# Mutating a minibinder against TsaE

The target is the bacterial tRNA threonylcarbamoyladenosine biosynthesis protein TsaE.

Target sequence: MLSWRIKGGEAQERFGARLAGFLADGLVFYLEGDLGAGKTTLVRGLLRGLGHDGSVRSPTYTLMESYPLGGKSIHHLDLYRLGDPEELEFLGIRDICDGHSILLVEWPGNGAGMLPPADLVLQIRHAGEARILHLMPQSAAGEGFLRRLTGADLPVALDGIGDNKDEEYLLIRDSH

Starting binder sequence: QPWSDEVIEKDLEHEIEQLKEQLEEVRARGDSEENRREARGLEEEIEDNERRLERVQERIRARQ

In silico complex, binder last:
């Protein structure tokens, strides 16, 4: 598990953009946190870091938005308004689980039983004016993601992003 | 920066609108502890996004 303390939405978005550099094809990310925790802000950062040029908006009413990037797709799911997990069949969930596409799933609990298993869980919780992000591997692919982050000395790399970088997000190593 | 301030502005305006809709829905559900907690989280996110939006709009005006 890796954890960060992040102050403000701009820092959260930049953090997401940095994580994008370590993604591999076929990863399934579950994003967990209460309303207002900044899940969509993080997803926006990820998509922008993967090279998406346009607007990024959570598909809260449509449940899914797909972004074609480099011959594969990134699927952003927001299941906040999902009524029945079986509605995922109508979204073509089986077709998007192709081993190459990346899935970013907000509110995964609402789709329990109909989602592919996660490779990574990212939990965002409040800590006063900041957010604590916990990144937890759930599979061998998820462990590989964490190894790439650790091998790149992620705190140092992220400290070099933008102005006032040392104050935007801090790695909480050995927080156990 | 690869993204224009005008794209960032539109995304922030849309995000604020969505968060305000969610806040109205949470408040309409009643006065439970869970609803108050969610409302506080939404209010904090809205305030943060409104500050970000203001900074972006200042940058846009400064270039005009």
């Amino acid at each position: 598990m890796l954890s960060w303390r992040i102050k403000g939405g701009e820092a959260q978005e930049r953090f997401g953009a940095r994580l994008a550099g370590f993604l591999a094809d076929g990863l399934v990310f579950y994003l967990e946190g209460d309303l207002g925790a900044g899940k969509t802000t993080l997803v926006r950062g990820l998509l922008r870091g993967l090279g998406h040029d346009g607007s990024v908006r959570s598909p809260t009413y449509t449940l899914m938005e797909s972004y074609p990037l480099g011959g594969k797709s990134i699927h952003h799911l927001d299941l906040y308004r999902l009524g029945d997990p079986e509605e995922l069949e109508f979204l073509g969930i089986r077709d998007i689980c192709d081993g190459h596409s990346i899935l970013l799933v907000e509110w995964p609990g609402n789709g329990a039983g109909m989602l592919p298993p996660a490779d990574l869980v990212l939990q965002i919780r409040h800590a006063g004016e900041a957010r604590i992000l916990h990144l937890m591997p759930q599979s061998a692919a998820g462990e590989g993601f964490l190894r790439r982050l650790t091998g790149a000395d992620l705190p140092v790399a992220l400290d070099g992003i933008g102005d006032n970088k040392d104050e935007e997000y801090l790695l909480i190593r050995d927080s156990h | 920066q690869p993204w224009s301030d005008e794209v960032i502005e539109k995304d922030l305006e849309h995000e604020i609108e969505q968060l305000k809709e969610q806040l109205e829905e949470v408040r309409a559900r009643g006065d439970s502890e869970e609803n108050r907690r969610e409302a506080r989280g939404l209010e904090e996110e809205i305030e943060d996004n409104e500050r970000r939006l203001e900074r972006v709009q200042e940058r846009i005006r400064a270039r005009q």

Nothing here is measured in a lab: every structure is computed, and every effect is judged from the predicted interface.

## H14E and E45Q

Binder H14 rests against target R57, while binder E45 touches target G36, hydrogen-bonds to T41 and forms a salt bridge with R131. Is H14E with E45Q a gain-of-affinity change?

No, predicted affinity falls sharply, and the candidate has no reliable placement on the target. A glutamate beside R57 looks reasonable, so the cause is unclear, and neither mutation can be singled out. The starting design remains the parent sequence, which only a better candidate replaces.

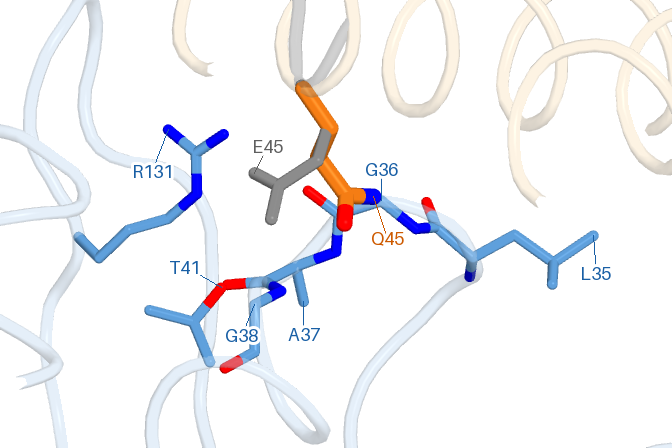
E45Q laid onto the earlier pose near target G36, T41 and R131, with the old side chain gray, the new one orange and target residues blue. Here and below, any dashes link polar atoms that lie close in one sampled model; the text counts only contacts that most of the models share.

## E38D

E38, in the binder's second helix, only grazes target L35. Is the E38D candidate going to bind worse?

No, it is predicted to bind better. D38 settles against target L35, although it lies near the like charge of target D34 and binder E45 loses its bond to target T41. The shorter side chain may fit this loop more snugly. E38D joins the parent sequence.

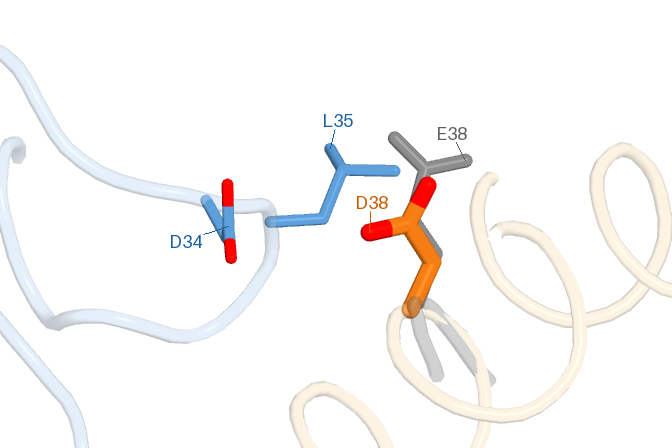
E38D beside target D34 and L35.

## H14K

H14, in the binder's first helix, lies against target R57. Is it true that H14K would leave binding unaffected?

No, predicted binding drops. K14 still touches R57, but binder Q18 loses its hydrogen bond to target T60, and target R131 switches its salt bridge from binder E45 to E44. A positive charge beside an arginine may unsettle the fit.

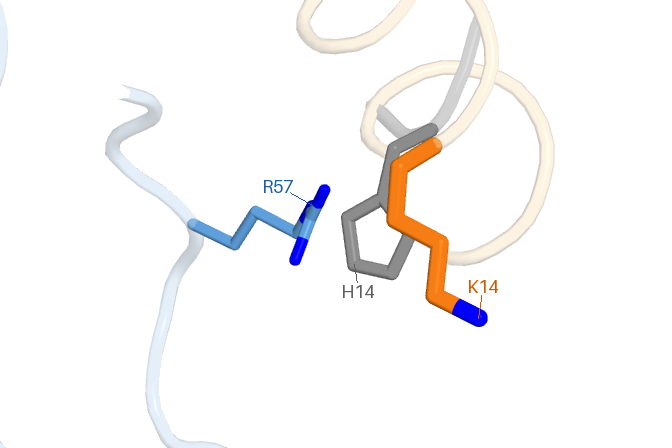
H14K beside target R57.

## D11N

Binder D11 forms salt bridges with target R44, R48 and R57, and hydrogen-bonds to S55 and the V56 backbone. Claim: the D11N candidate and the parent sequence bind about equally. True or false?

False; the candidate is predicted to bind far worse. N11 keeps the backbone bond and touches target R44 and S55, but the salt bridges and the S55 hydrogen bond disappear. Asparagine is nearly the same size, so this arginine-rich patch probably needs the negative charge.

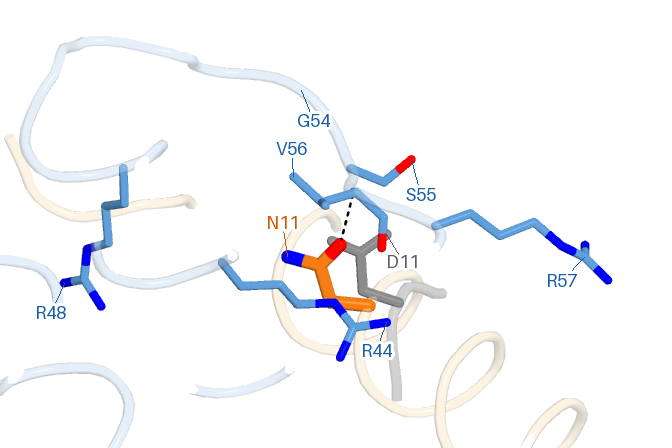
D11N among target R44, R48, S55, V56 and R57.

## Q22S and E45D

Binder Q22 leans on target Y80, and binder E45 touches target G36 and pairs with R131. Do Q22S and E45D together gain affinity?

No, they greatly reduce predicted affinity, leaving no dependable model of the complex. Both side chains become shorter and may fail to reach their partners, but their effects cannot be separated.

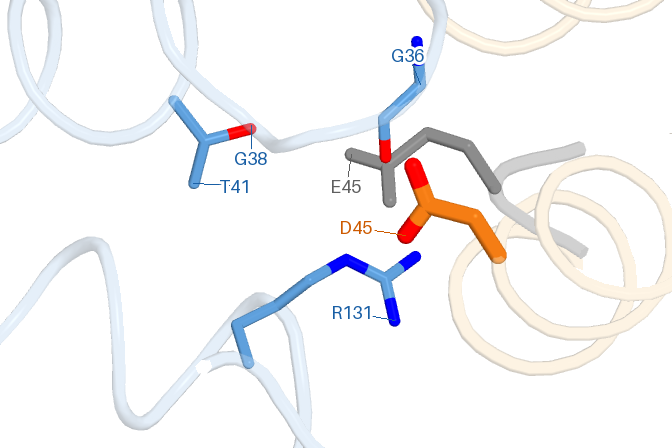
E45D near target G36, T41 and R131.

## R52S

R52, in the binder's second helix, lies across target G9 and E10 and forms a salt bridge with E13. Is the R52S candidate going to bind worse?

Yes, far worse in the prediction. S52 touches only E10, and salt bridges also vanish between binder D11 and target R44 and between binder E45 and target R131. Arginine's reach and charge likely anchor the binder to this acidic helix.

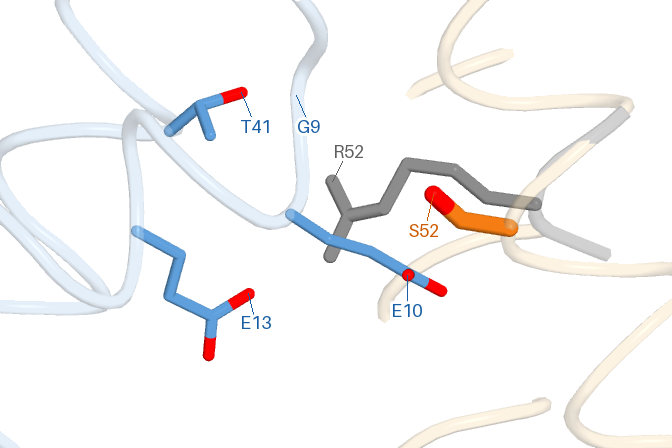
R52S near target G9, E10 and E13.

## L42F

Binder L42 makes a hydrophobic contact with target L35. Would L42F leave binding unaffected?

No, predicted binding drops steeply, and no trustworthy bound arrangement emerges. Phenylalanine is also hydrophobic, but its rigid ring may be too bulky beside this loop.

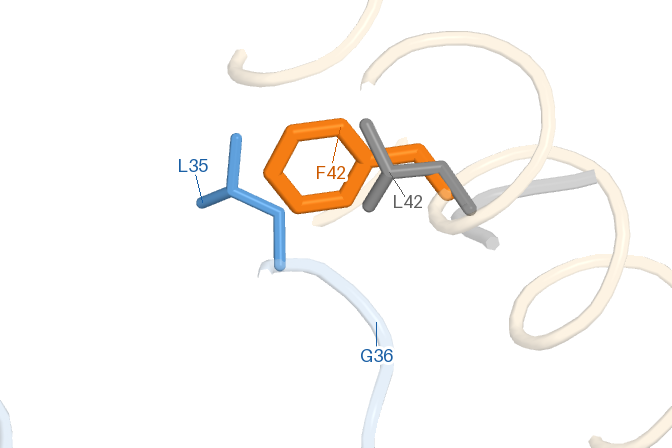
L42F beside target L35 and G36.

## Q22F and E25D

In the binder's first helix, Q22 touches target Y80 and E25 pairs with target R81. Claim: a candidate with Q22F and E25D binds about as well as the parent sequence. True or false?

False; it is predicted to bind worse. F22 touches target L35 and Y80, and D25 keeps the salt bridge while hydrogen-bonding to Y80. Further along the helix, however, binder D11 and Q18 lose hydrogen bonds to target S55 and T60. The local gains may come at the price of shifting the helix.

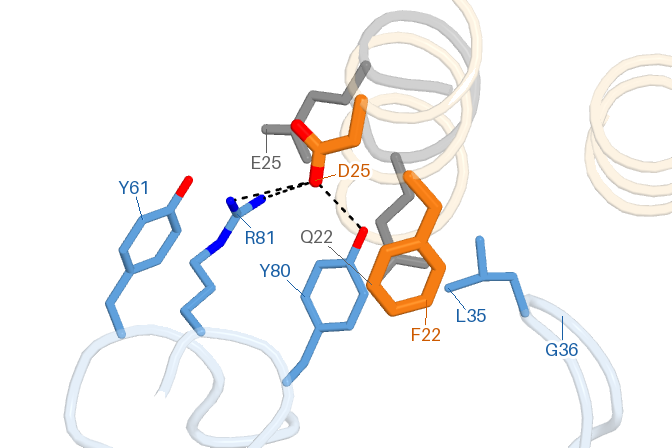
Q22F and E25D near target L35, Y80 and R81.

## R37K and R52E

Binder R37 now only brushes target D34, while binder R52 pairs with target E13. Is R37K with R52E a gain-of-affinity change?

No, computed affinity is much lower, and the binder's position becomes uncertain. Repulsion between E52 and target E10 and E13 is a plausible cause, though R37K may contribute.

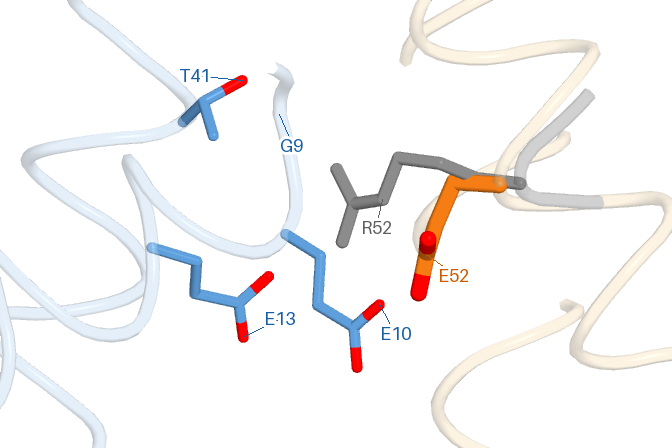
R52E near target G9, E10 and E13.

## R52Q

Binder R52 spans target G9, E10 and E13. Is the R52Q candidate, with its long, neutral side chain, going to bind worse?

Yes, it is expected to bind far worse. Q52 touches only E10, and the same salt bridges disappear as with serine. Length and polarity apparently cannot replace the positive charge.

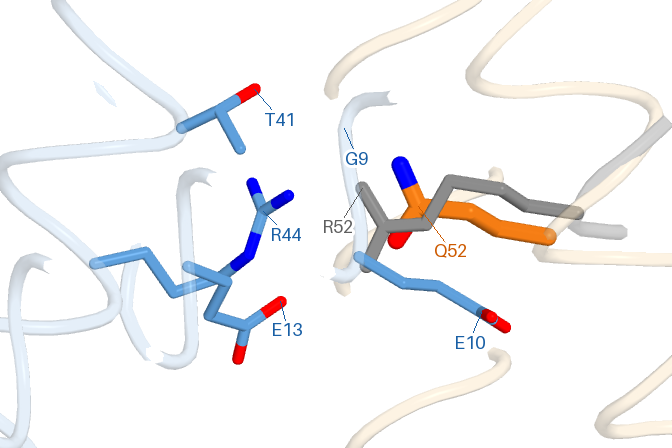
R52Q near target G9, E10, E13 and R44.

## I8R and R52S

Binder I8 lightly touches target R48, and binder R52 supplies the salt bridge to target E13. Is it true that I8R with R52S would leave binding unaffected?

No, predicted binding drops, though less than with R52S alone. S52 hardly reaches target E10, but R8 now pairs with E13, despite lying near the positive R48. Supplying that salt bridge from the other binder helix seems to compensate in part.

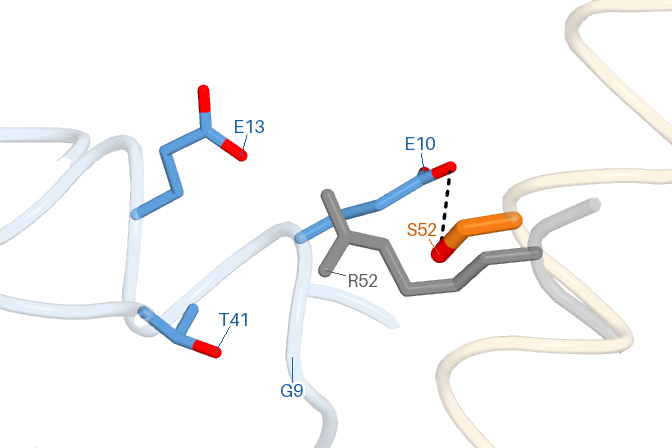
R52S with target G9, E10, E13 and T41.

## E21N

Binder E21 rests against target Y61 and hydrogen-bonds to it. Claim: the E21N candidate and the parent sequence bind about equally. True or false?

False; modelled binding is weaker. N21 makes no lasting target contact, probably because it is too short to reach the tyrosine, and binder E15 loses touch with target T40.

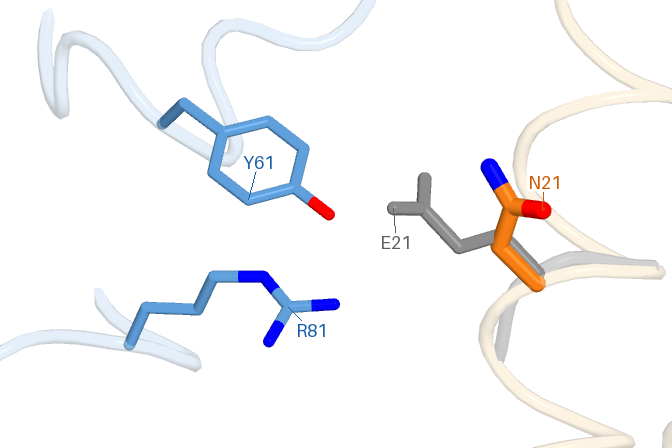
E21N near target Y61 and R81.

## E15H

Binder E15 touches target T40 and forms a salt bridge with R44. Is E15H a gain-of-affinity mutation?

No, it greatly reduces predicted affinity, and the binder cannot be placed with confidence. A mostly neutral ring is presumably a poor substitute for a carboxylate facing arginine.

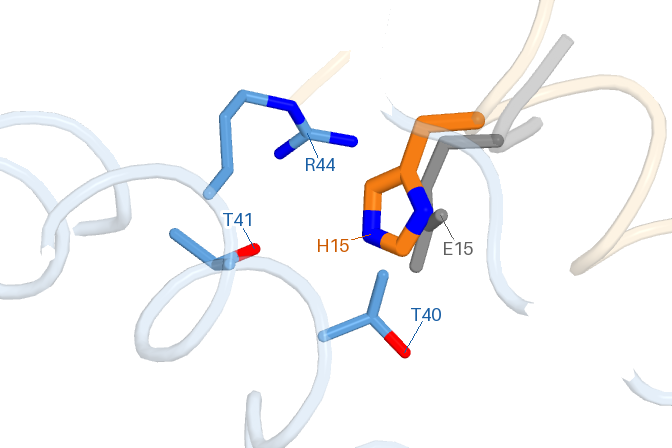
E15H near target T40, T41 and R44.

## G41T

G41, in the binder's second helix, skims target L35, G36 and H126. Is the G41T candidate going to bind worse?

Yes, predicted binding is far worse. T41 hydrogen-bonds to the L35 backbone and touches H126, while binder R52 comes near the like charge of target R44. These contacts do not explain so large a loss; perhaps the close approach needs glycine's small size.

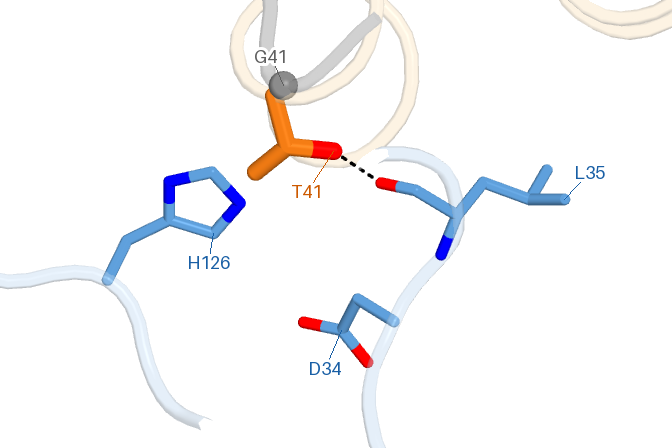
G41T near target D34, L35 and H126.

## R29M and R55M

Binder R29 hydrogen-bonds to target Y80, and binder R55 pairs with target E10. Would R29M with R55M leave binding unaffected?

No, binding is predicted to drop. M29 has no stable partner and M55 only grazes E10. Binder D11 also loses its salt bridge to target R48, although binder R37 gains one to target D34. The lost polar contacts probably matter, but each mutation's share is unknown.

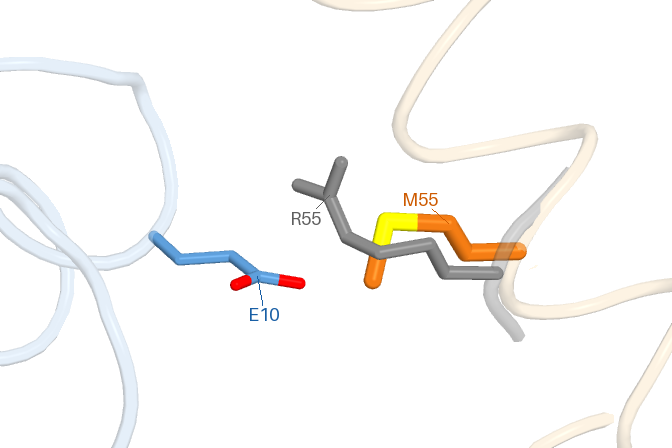
R55M beside target E10.

## L42V

Binder L42 sits against target L35. Claim: the L42V candidate and the parent sequence bind about equally. True or false?

False; the candidate is predicted to bind worse. V42 still touches L35, but binder D38 no longer does. With phenylalanine also disfavored, leucine appears to offer the size and shape this spot needs.

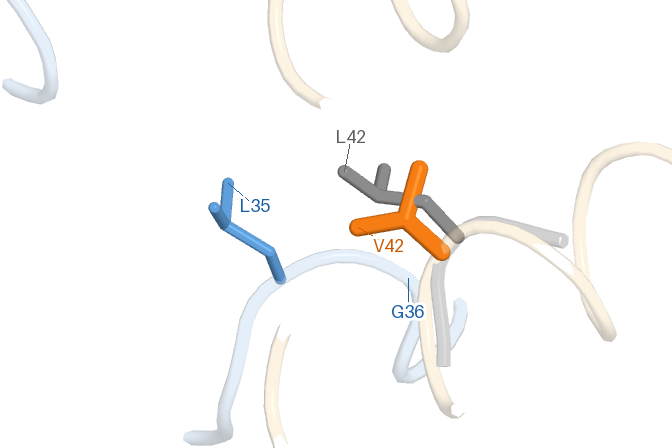
L42V beside target L35 and G36.

## R52H

Binder R52 contacts target G9 and E10 and pairs with E13. Is R52H a gain-of-affinity mutation?

No, it reduces predicted affinity, though less than R52S or R52Q does. H52 loses the E13 salt bridge but hydrogen-bonds to E10, which may soften the loss.

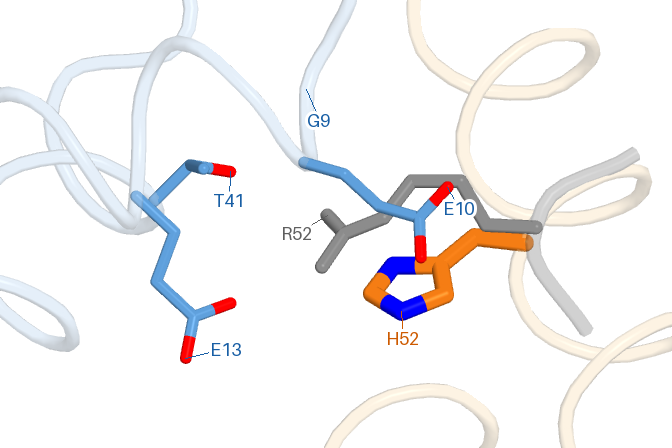
R52H near target G9, E10 and E13.

## Q22M and E45Q

Binder Q22 touches target Y80, while binder E45 meets target G36 and forms a salt bridge with R131. Is the candidate with Q22M and E45Q going to bind worse?

No, it is predicted to bind better. M22 stays against Y80, and Q45 keeps the G36 contact while hydrogen-bonding to R131. Methionine may suit the aromatic ring, and a neutral amide may be easier to bury against the loop, but neither can take sole credit. Since E45Q is tolerated here, H14E becomes the likelier cause of the first candidate's loss, although the backgrounds differ. Q22M and E45Q both join the parent sequence.

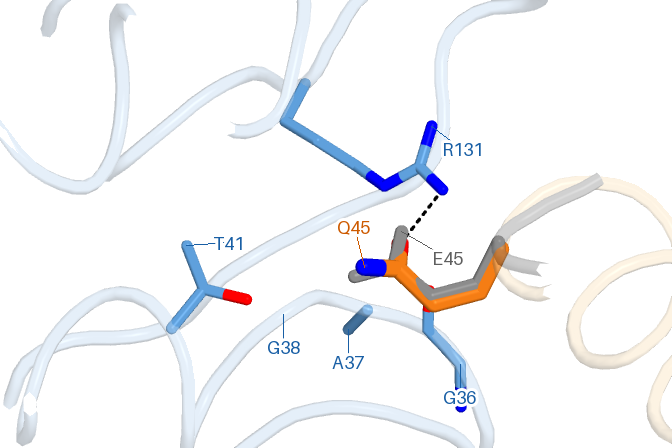
E45Q near target G36, T41 and R131.

## I8M

In the current parent sequence, binder I8 has no persistent target contact. Is it true that I8M would leave binding unaffected?

No, predicted binding rises. M8 lies against target R44, probably because its longer, unbranched side chain reaches a surface that isoleucine cannot. I8M is kept.

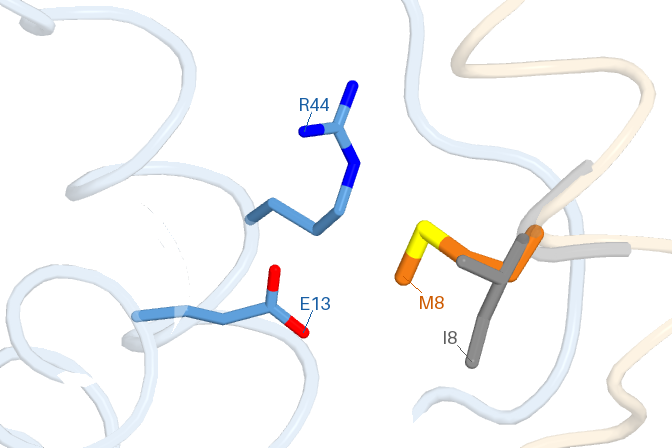
I8M near target E13 and R44.

## What the predictions favor against TsaE

The best design carries I8M, Q22M, E38D and E45Q, and is predicted to bind far better than the starting design.

Final binder sequence: QPWSDEVMEKDLEHEIEQLKEMLEEVRARGDSEENRRDARGLEEQIEDNERRLERVQERIRARQ

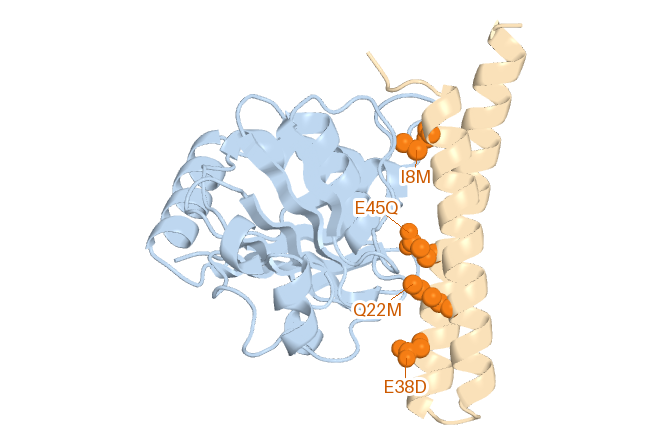
The whole final complex, with the target pale blue, the binder pale orange and side chains that differ from the start as orange spheres.

On the binder's first helix, the predictions favor acidic D11 and E15 facing the target's arginine-rich patch around R44 and R57, and E21 reaching target Y61. Flexible methionine suits position 8, against target R44. At position 22, against target Y80, methionine is favored in combination with Q45.

On the second helix, they favor short D38 and medium-sized, hydrophobic L42 against target L35, with glycine at 41 and Q45 reaching target R131. Position 52 calls for a long, positive arginine to meet target E13, with binder R55 pairing with target E10 nearby.

They argue against removing the charge at binder positions 11, 15 or 52, placing lysine at 14, swapping E21 for a shorter amide, enlarging G41, resizing L42 or replacing R29 and R55 together with methionine. A new local contact is worth having only if the rest of the interface holds.